# Sequence edits in a minibinder against a CheW-like domain

The target was a CheW-like domain-containing protein from Bdellovibrionales.

Target sequence: MFHEGRLKVHSEDNNTPAPAESKVSSIAERYLEIALGSEKYALPLLRVREVIAPPKVTEVPGTPAYYVGMMNLRGQVLSVIDLRKRLNITPKQEGQEAVVILEFDDVSIGAFVDSVNKVLSFSGSEVSAPPPNLNKTSAHVVGIYQSEENLVSILALEKLLDLPKIASHAA

Starting binder sequence: QLNDAKYISGYLISEENSAQVTLERPDTDDVEERMRIVLEQMKEIVGDDELVMTEYEQDGNRYFMDMKDSKGEEYVLFFYIPN

This is the structural model for those sequences.
Amino acid sequence: MFHEGRLKVHSEDNNTPAPAESKVSSIAERYLEIALGSEKYALPLLRVREVIAPPKVTEVPGTPAYYVGMMNLRGQVLSVIDLRKRLNITPKQEGQEAVVILEFDDVSIGAFVDSVNKVLSFSGSEVSAPPPNLNKTSAHVVGIYQSEENLVSILALEKLLDLPKIASHAA
Amino acid sequence: QLNDAKYISGYLISEENSAQVTLERPDTDDVEERMRIVLEQMKEIVGDDELVMTEYEQDGNRYFMDMKDSKGEEYVLFFYIPN
């Protein structure tokens, strides 16, 4: 009775993922860890549609400095922003720069990051209040996740991004 | 739709690296078969024929696959299969 969705499960038959346990957190409890400069941030995985290499972007005059321009993703025109610039963080020139496609109820946007590092799983009980507003990004941080050696700031995406304004430049 | 392409992109994350990867679009709507098809491609990309999928999750058109290679190194693959 097991099942295994065991597509190409390891040959150890006694070690089957337990369906009743759900030890891998659902997407609602998973986060994408990214780098912006030398700092680590987390985005709710629920808001991540996909991650791509930096695309060709068409500049739009008269937009804020953090607005990179528009891109075409498989026929869909999307606004692209730079999270480093939105948060006044100097981009890191080294690493695998990427664009995270963020999806909200009625709009999608691309966001440049310095790197995409790993997927984190944690619950709200593992999240601390953000530190005092002593750095330039704490106003847009809803909490901090810290494991043994990994301190990660959770971004308040909807507060950080004026979605109607950003999306209007691609209309 | 302009997205009838034979290829989709995924994003592969390991302890040391992350990178976009190119995948052939699975020619099936069956989620388990999609995972098997993608895993076989990942064996070539990672360079390990003993790569196994340890978990996966689907949320709409978004897919996540956790994998482990024969040396015990762990990977996560994100990919999106448009309609």
């Amino acid at each position: 009775m097991f099942h295994e969705g065991r597509l190409k499960v390891h040959s150890e038959d006694n070690n089957t993922p337990a369906p009743a346990e759900s030890k891998v957190s659902s997407i609602a409890e998973r986060y994408l860890e990214i780098a912006l400069g030398s700092e680590k941030y987390a985005l709710p995985l629920l808001r991540v549609r996909e991650v791509i290499a930096p695309p060709k972007v068409t500049e739009v005059p008269g937009t804020p400095a953090y607005y990179v321009g528009m891109m075409n993703l498989r026929g869909q025109v999307l606004s692209v922003i730079d999270l480093r610039k939105r948060l006044n963080i100097t981009p890191k020139q080294e690493g695998q720069e990427a664009v995270v496609i963020l999806e909200f109820d009625d709009v999608s946007i691309g966001a440049f990051v310095d790197s995409v590092n790993k997927v984190l799983s944690f619950s709200g009980s593992e999240v601390s209040a953000p530190p005092p507003n002593l750095n330039k990004t704490s106003a847009h941080v809803v909490g901090i996740y810290q494991s043994e050696e990994n301190l990660v700031s959770i971004l308040a995406l909807e507060k950080l991004l004026d979605l109607p304004k950003i999306a209007s430049h691609a209309a | 739709q302009l997205n009838d392409a034979k290829y989709i992109s995924g994003y592969l994350i390991s302890e040391e690296n992350s990178a976009q990867v190119t995948l052939e679009r699975p020619d099936t709507d069956d989620v388990e078969e999609r995972m098997r098809i993608v895993l076989e491609q990942m064996k070539e990309i990672v360079g390990d024929d003993e790569l196994v999928m340890t978990e996966y999750e689907q949320d709409g058109n978004r897919y996540f696959m956790d994998m482990k290679d024969s040396k015990g190194e762990e990977y996560v693959l994100f990919f999106y299969i448009p309609n």

All structures and binding changes were computed predictions, and none was measured.

## p.Glu32Asp

Judged against the starting template, p.Glu32Asp conferred no predicted change in binding. The pose shifted, but neither acidic side chain at this position in the binder's first helix made steady contact with the target. The edit was not retained.

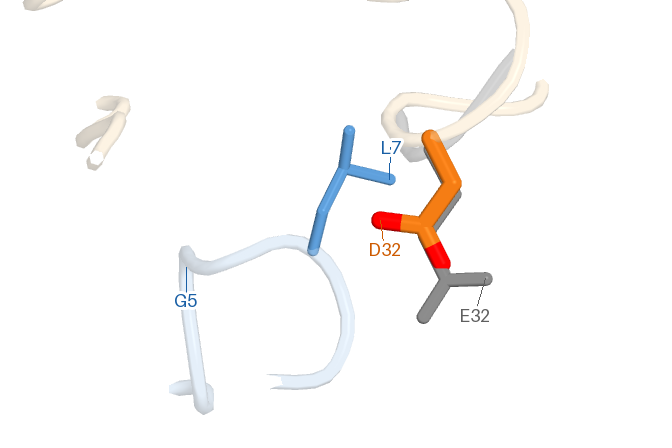
The p.Glu32Asp edit near target Gly5 and Leu7, with the old side chain gray, the new one orange and target residues blue. Only one of the repeated predictions is pictured each time, with dashes for its possible hydrogen bonds; the discussion ignores those that don't recur across predictions.

## p.Ser18Lys + p.Val31Pro + p.Glu32Asp

When p.Ser18Lys + p.Val31Pro + p.Glu32Asp was introduced, predicted affinity rose. On binder strand 2, Lys18 preserved serine's hydrogen bond to the backbone of target Val116, and its longer side chain also lay against target Asn117. Helix positions 31 and 32 remained without steady contacts. As the pose shifted, binder Ile13 left target Val116, and binder Arg62 lost its hold on target Val48 and Arg49.

Lys18 was a plausible source of the gain, although it was not separated from Pro31. This variant became the template.

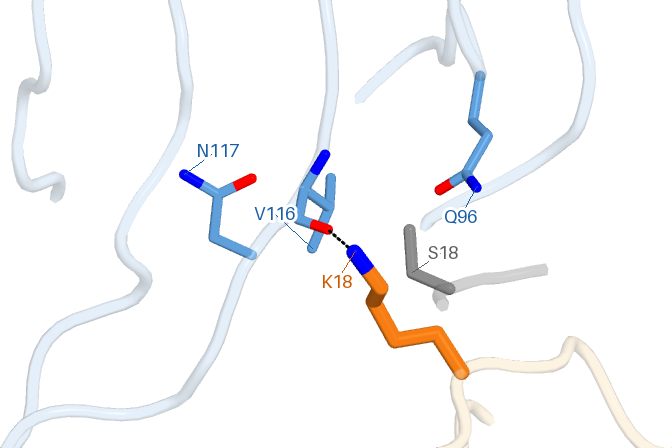
The p.Ser18Lys edit with target Gln96, Val116 and Asn117.

## p.Phe78Ile

With p.Phe78Ile, modelled binding improved relative to the template. Phe78, on binder strand 5, had rested on target Val48 and Val51, whereas isoleucine only grazed target Leu32, Leu45 and Arg49. Binder Ile13 and Arg62 recovered their lost contacts, while binder Ser9 and Lys18 gave up hydrogen bonds to target Glu50 and Val116, respectively.

Removing the ring may have let neighboring residues settle more favorably. The edit was carried forward.

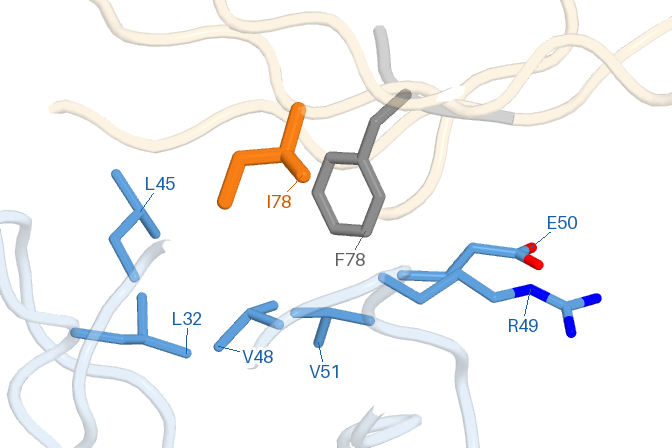
The p.Phe78Ile edit with target Leu32, Leu45 and Val48 through Val51.

## p.Tyr11Phe + p.Arg62His + p.Ile78Met

The p.Tyr11Phe + p.Arg62His + p.Ile78Met form was predicted to perform worse than the template. In a shifted pose, Phe11 on binder strand 1 kept tyrosine's contacts with target Val51 and Val116, and Met78 reached Val51. On strand 4, Arg62 had donated hydrogen bonds to the backbone of target Leu46 and Val48; the shorter histidine bonded to the backbone of target Arg49 instead.

Losing arginine's reach was a possible cause, but the edits were not separated. None was kept.

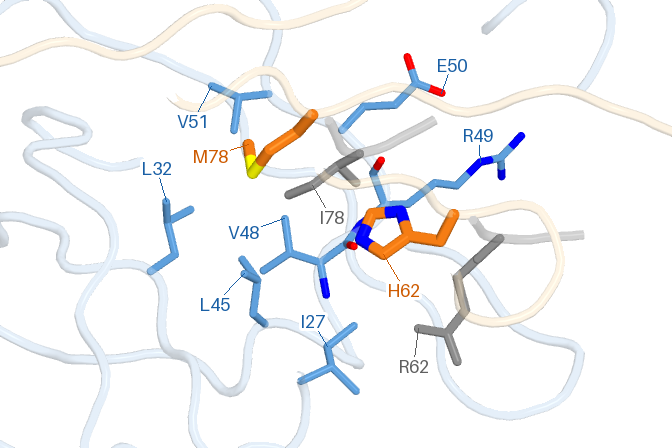
The p.Arg62His and p.Ile78Met edits with target Leu45, Val48, Arg49 and Val51.

## p.Lys18Arg + p.Asp32Tyr + p.Arg62Phe

Carrying p.Lys18Arg + p.Asp32Tyr + p.Arg62Phe, the binder was expected to bind far worse than the template. Binder Phe62 still lay against target Arg49, but its ring could not replace arginine's hydrogen bonds. Arg18 bonded to the backbone of target Val116, and Tyr32 only brushed target Val9.

The binder shifted, gaining contacts with target Val9, His10 and Ser11 while its Gln20 lost target Ile52 and its Glu57 lost target Ser26 and Ile27. The new contacts apparently did not compensate, and the template was unchanged.

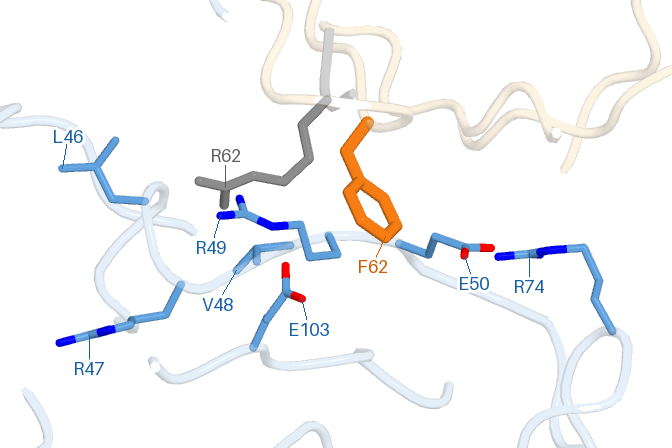
The p.Arg62Phe edit with target Leu46, Val48, Arg49 and Glu103.

## p.Glu55Leu + p.Arg62Glu + p.Phe64Leu

The sequence containing p.Glu55Leu + p.Arg62Glu + p.Phe64Leu bound far more loosely in the prediction. No reliable placement emerged, so new contacts could not be assigned. Glu55, on binder strand 3, had been peripheral, but Phe64 on strand 4 had covered target Ile27 and Leu45. Shrinking that hydrophobic side chain while replacing the Arg62 donor with an acid probably weakened adjacent anchors. The edits were discarded.

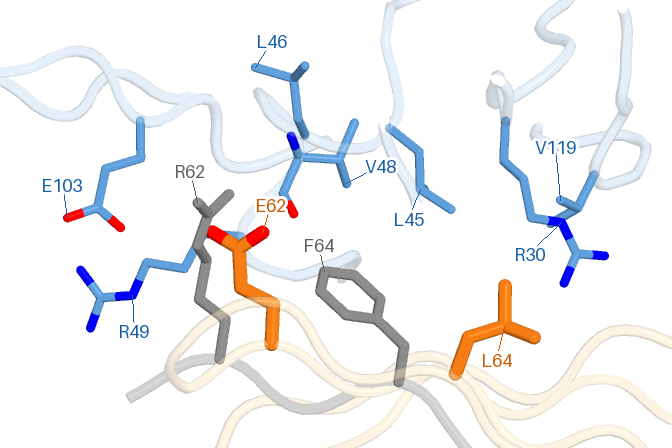
The p.Arg62Glu and p.Phe64Leu edits with target Leu45, Leu46, Val48 and Arg49.

## p.Glu57Asp + p.Asp59Pro + p.Arg62Tyr

Judged against the template, p.Glu57Asp + p.Asp59Pro + p.Arg62Tyr conferred greatly diminished predicted binding. The complex was too uncertain to interpret. In the template's loop between strands 3 and 4, Glu57 had contacted target Ser26 and bonded to the backbone of target Ile27, while Asp59 skimmed target Ile27 and Leu46. The loss of Arg62 was again a likely factor, though the loop edits could have contributed. None was retained.

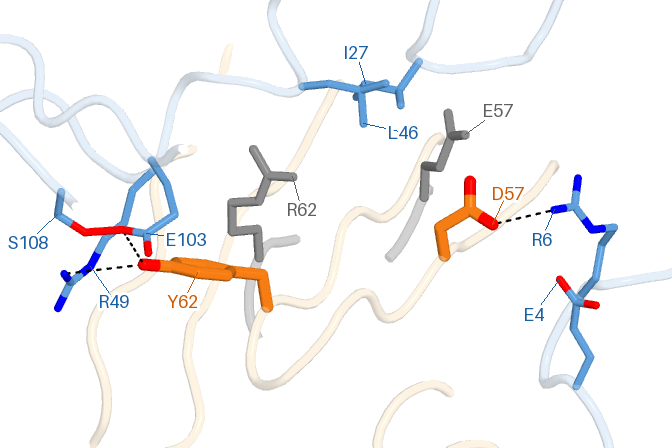
The p.Arg62Tyr and p.Glu57Asp edits with target Ile27, Leu46, Arg49 and Glu103.

## p.Glu57Arg + p.Asp59Asn + p.Ile78Val

When p.Glu57Arg + p.Asp59Asn + p.Ile78Val was introduced, predicted affinity fell sharply. The binder had no dependable pose even though its Arg62 was intact. The loop edits removed acids and added a positive charge, which may have been unfavorable near target Arg30, and valine shortened a side chain already in marginal contact. The cause remained unresolved, and the template stood.

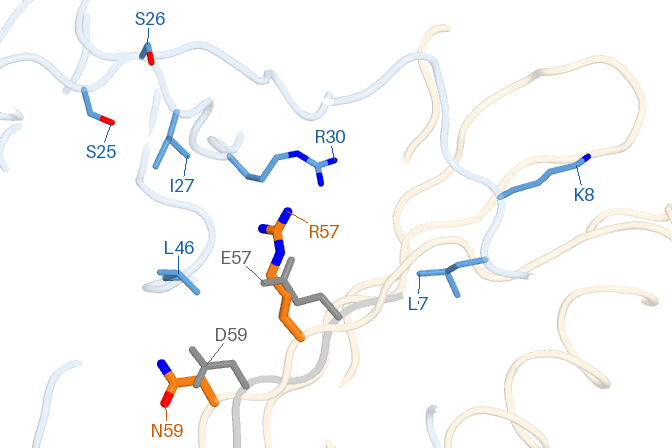
The p.Glu57Arg and p.Asp59Asn edits with target Ser26, Ile27, Arg30 and Leu46.

## p.Gln20Leu + p.Glu57Pro + p.Asp59Ile

With p.Gln20Leu + p.Glu57Pro + p.Asp59Ile, modelled binding improved. Leu20, on binder strand 2, exchanged glutamine's hydrogen bond to the backbone of target Ala53 for nonpolar contact, and stayed against target Ile52. In the loop, Pro57 gave up glutamate's hydrogen bond but remained on target Ile27, and Ile59 fitted against target Ile27 and Leu46, which aspartate had hardly reached. The pose shifted, bringing binder Arg62 against target Glu103 and taking binder Ile13 off target Val116.

Better coverage of hydrophobic surface probably outweighed the lost hydrogen bonds, although no edit could be credited individually. This variant became the template.

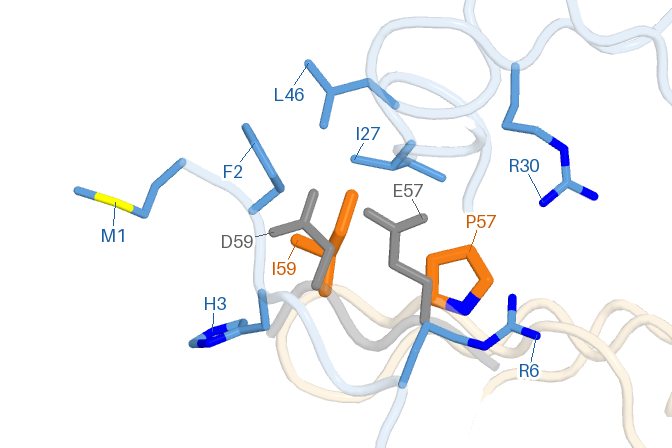
The p.Glu57Pro and p.Asp59Ile edits with target Ile27, Arg30 and Leu46.

## p.Phe64Arg

The p.Phe64Arg form was predicted to perform far worse than the template. Binder Phe64 had covered target Ile27, Leu45 and Val48. Arginine kept only Leu45 of these and brought its positive charge close to target Arg30. The pose moved, and binder Arg62 lost its hydrogen bond to target Val48.

Lost hydrophobic packing and charge repulsion were the likely causes of this single edit's effect. Phe64 was kept.

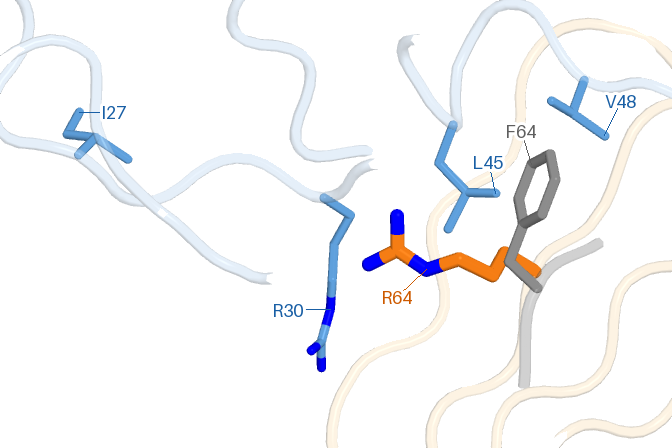
The p.Phe64Arg edit with target Ile27, Arg30, Leu45 and Val48.

## p.Lys18Arg + p.Gln58Val + p.Ile59Val

Carrying p.Lys18Arg + p.Gln58Val + p.Ile59Val, the binder was expected to bind much like the template. In a shifted pose, Arg18 added hydrogen bonds to the backbone of target Val116 and Asn117. The smaller Val59 kept target Leu46 but lost Ile27, and loop position 58 made no steady contact before or after. Gains and losses may have cancelled, or each may have been small. The edits were not adopted.

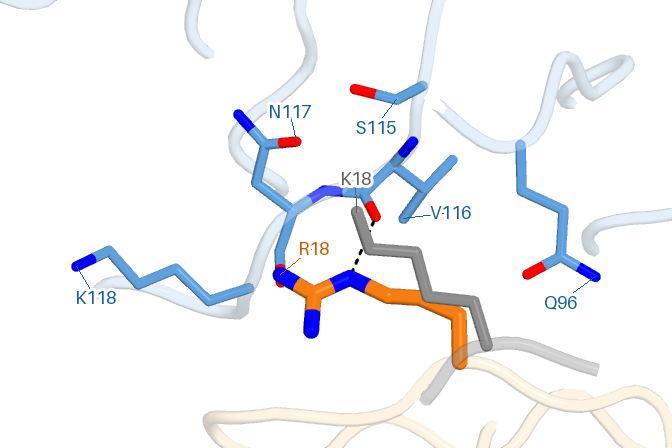
The p.Lys18Arg edit with target Ser115 through Lys118.

## p.Arg62Gln + p.Phe64Val + p.Ile78Arg

The sequence containing p.Arg62Gln + p.Phe64Val + p.Ile78Arg bound far more loosely in the prediction. No trustworthy pose was obtained. The edits removed the binder's long donor at 62 and its aromatic ring at 64, and put a charge at 78, which had faced target Leu32, Val48, Arg49 and Val51. Any of these could have disrupted the interface, and none was kept.

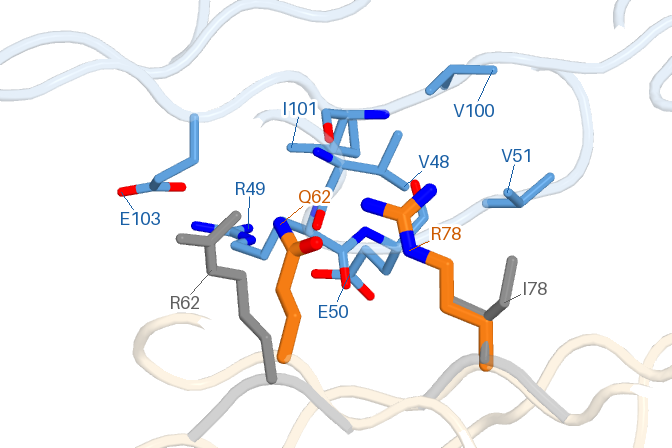
The p.Arg62Gln and p.Ile78Arg edits, laid onto the template's pose, with target Val48 through Val51 and Glu103.

## p.Tyr11Leu + p.Leu20Val + p.Glu55Leu

Judged against the template, p.Tyr11Leu + p.Leu20Val + p.Glu55Leu conferred greatly diminished predicted binding. Binder Leu11 kept target Val51 but lost Val116, and Val20 no longer reached target Ile52 or Ala53. Binder Glu55 had by now formed a salt bridge with target Arg30; leucine lay against target Lys23 instead. With the accompanying shift, binder Arg62 lost its bond to target Val48.

These losses probably accumulated, and the template was retained.

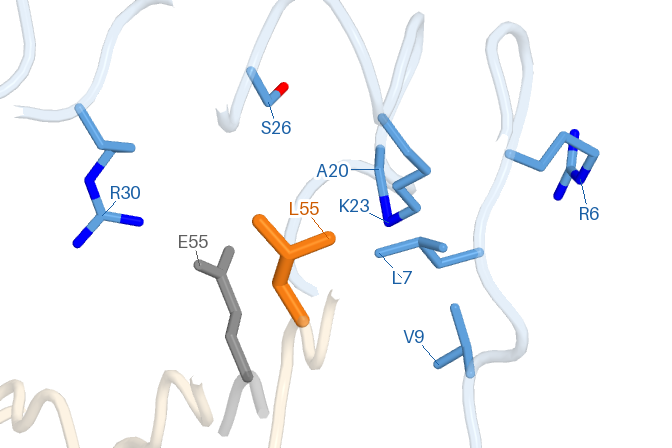
The p.Glu55Leu edit with target Lys23, Ser26 and Arg30.

## p.Tyr11Phe + p.Gln58Asn + p.Val76Ala

When p.Tyr11Phe + p.Gln58Asn + p.Val76Ala was introduced, predicted affinity held. Despite a pose shift, binder Phe11 preserved contact with target Val51 and Val116, suggesting that the ring mattered more than tyrosine's hydroxyl. Ala76, on strand 5, reduced valine's packing against target Val119 to a light touch, and Asn58 grazed target Val24 and Ile27. The edits were not carried forward.

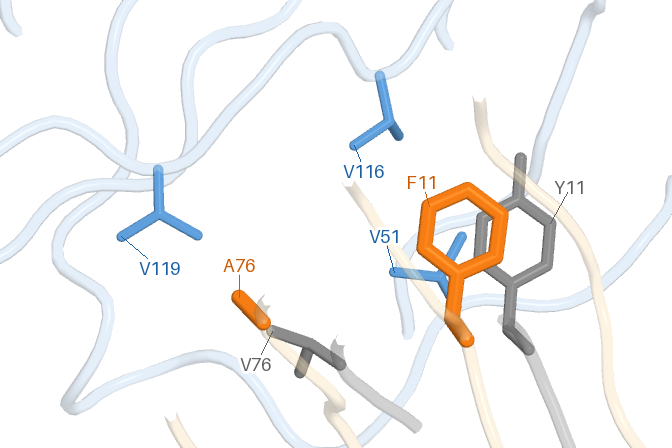
The p.Tyr11Phe and p.Val76Ala edits with target Val51, Val116 and Val119.

## p.Glu55Trp + p.Phe64Trp + p.Ile78Leu

With p.Glu55Trp + p.Phe64Trp + p.Ile78Leu, modelled binding remained about the same. Binder Trp55 replaced the salt bridge with packing against target Ser26, Ile27 and Arg30. Trp64 covered target Ile27 and Leu45 but not Val48, and Leu78, like isoleucine, made only faint contacts. The pose shifted, and binder Ile59 left target Leu46.

The broad rings may have offset the lost interactions. The template was unchanged.

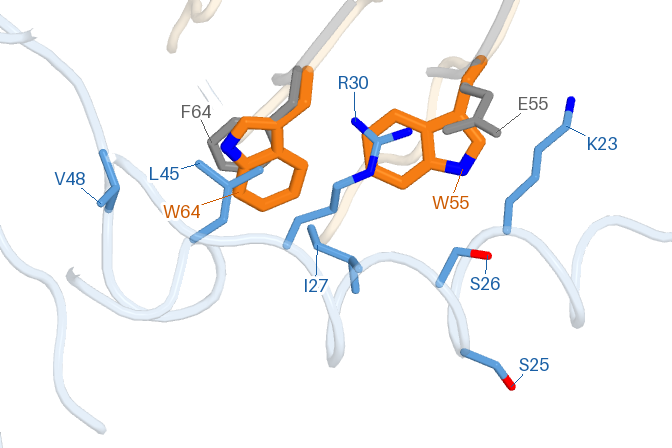
The p.Glu55Trp and p.Phe64Trp edits with target Ser26, Ile27, Arg30 and Leu45.

## Final design

The best design carried p.Ser18Lys + p.Gln20Leu + p.Val31Pro + p.Glu32Asp + p.Glu57Pro + p.Asp59Ile + p.Phe78Ile. It was predicted to bind far better than the starting design, with a confidently modelled interface.

Final binder sequence: QLNDAKYISGYLISEENKALVTLERPDTDDPDERMRIVLEQMKEIVGDDELVMTEYPQIGNRYFMDMKDSKGEEYVLIFYIPN

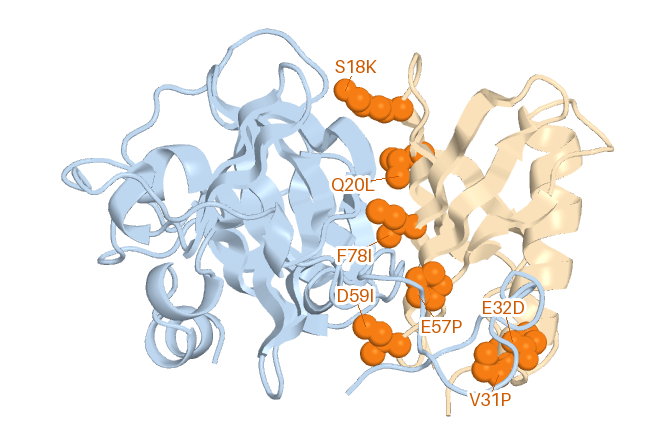
The final complex, with the target pale blue, the binder pale orange and side chains that differ from the start as orange spheres.

## What the predictions favored

The predictions favored hydrophobic coverage of target Ile27, Leu45, Leu46 and Val48, supplied by an aromatic residue at binder position 64 and by nonpolar Pro57 and Ile59. Beside these, binder Arg62 bonded to the backbone of target Leu46 and Val48. Every variant replacing it fared worse, although each also carried other edits.

Elsewhere, the favored binder had an aromatic ring at 11 against target Val51 and Val116, leucine at 20 against target Ile52 and Ala53, and a long basic side chain at 18 beside target Asn117. Position 78 did better with isoleucine than phenylalanine despite making less contact. Binder Glu55 and Asp66 paired with target Arg30, though tryptophan at 55 was tolerated in combination.

The clearest feature to avoid was positive charge at binder position 64, near target Arg30. Smaller side chains at 11, 20 and 64 that gave up the ring or shortened the reach were also disfavored, though only in combinations.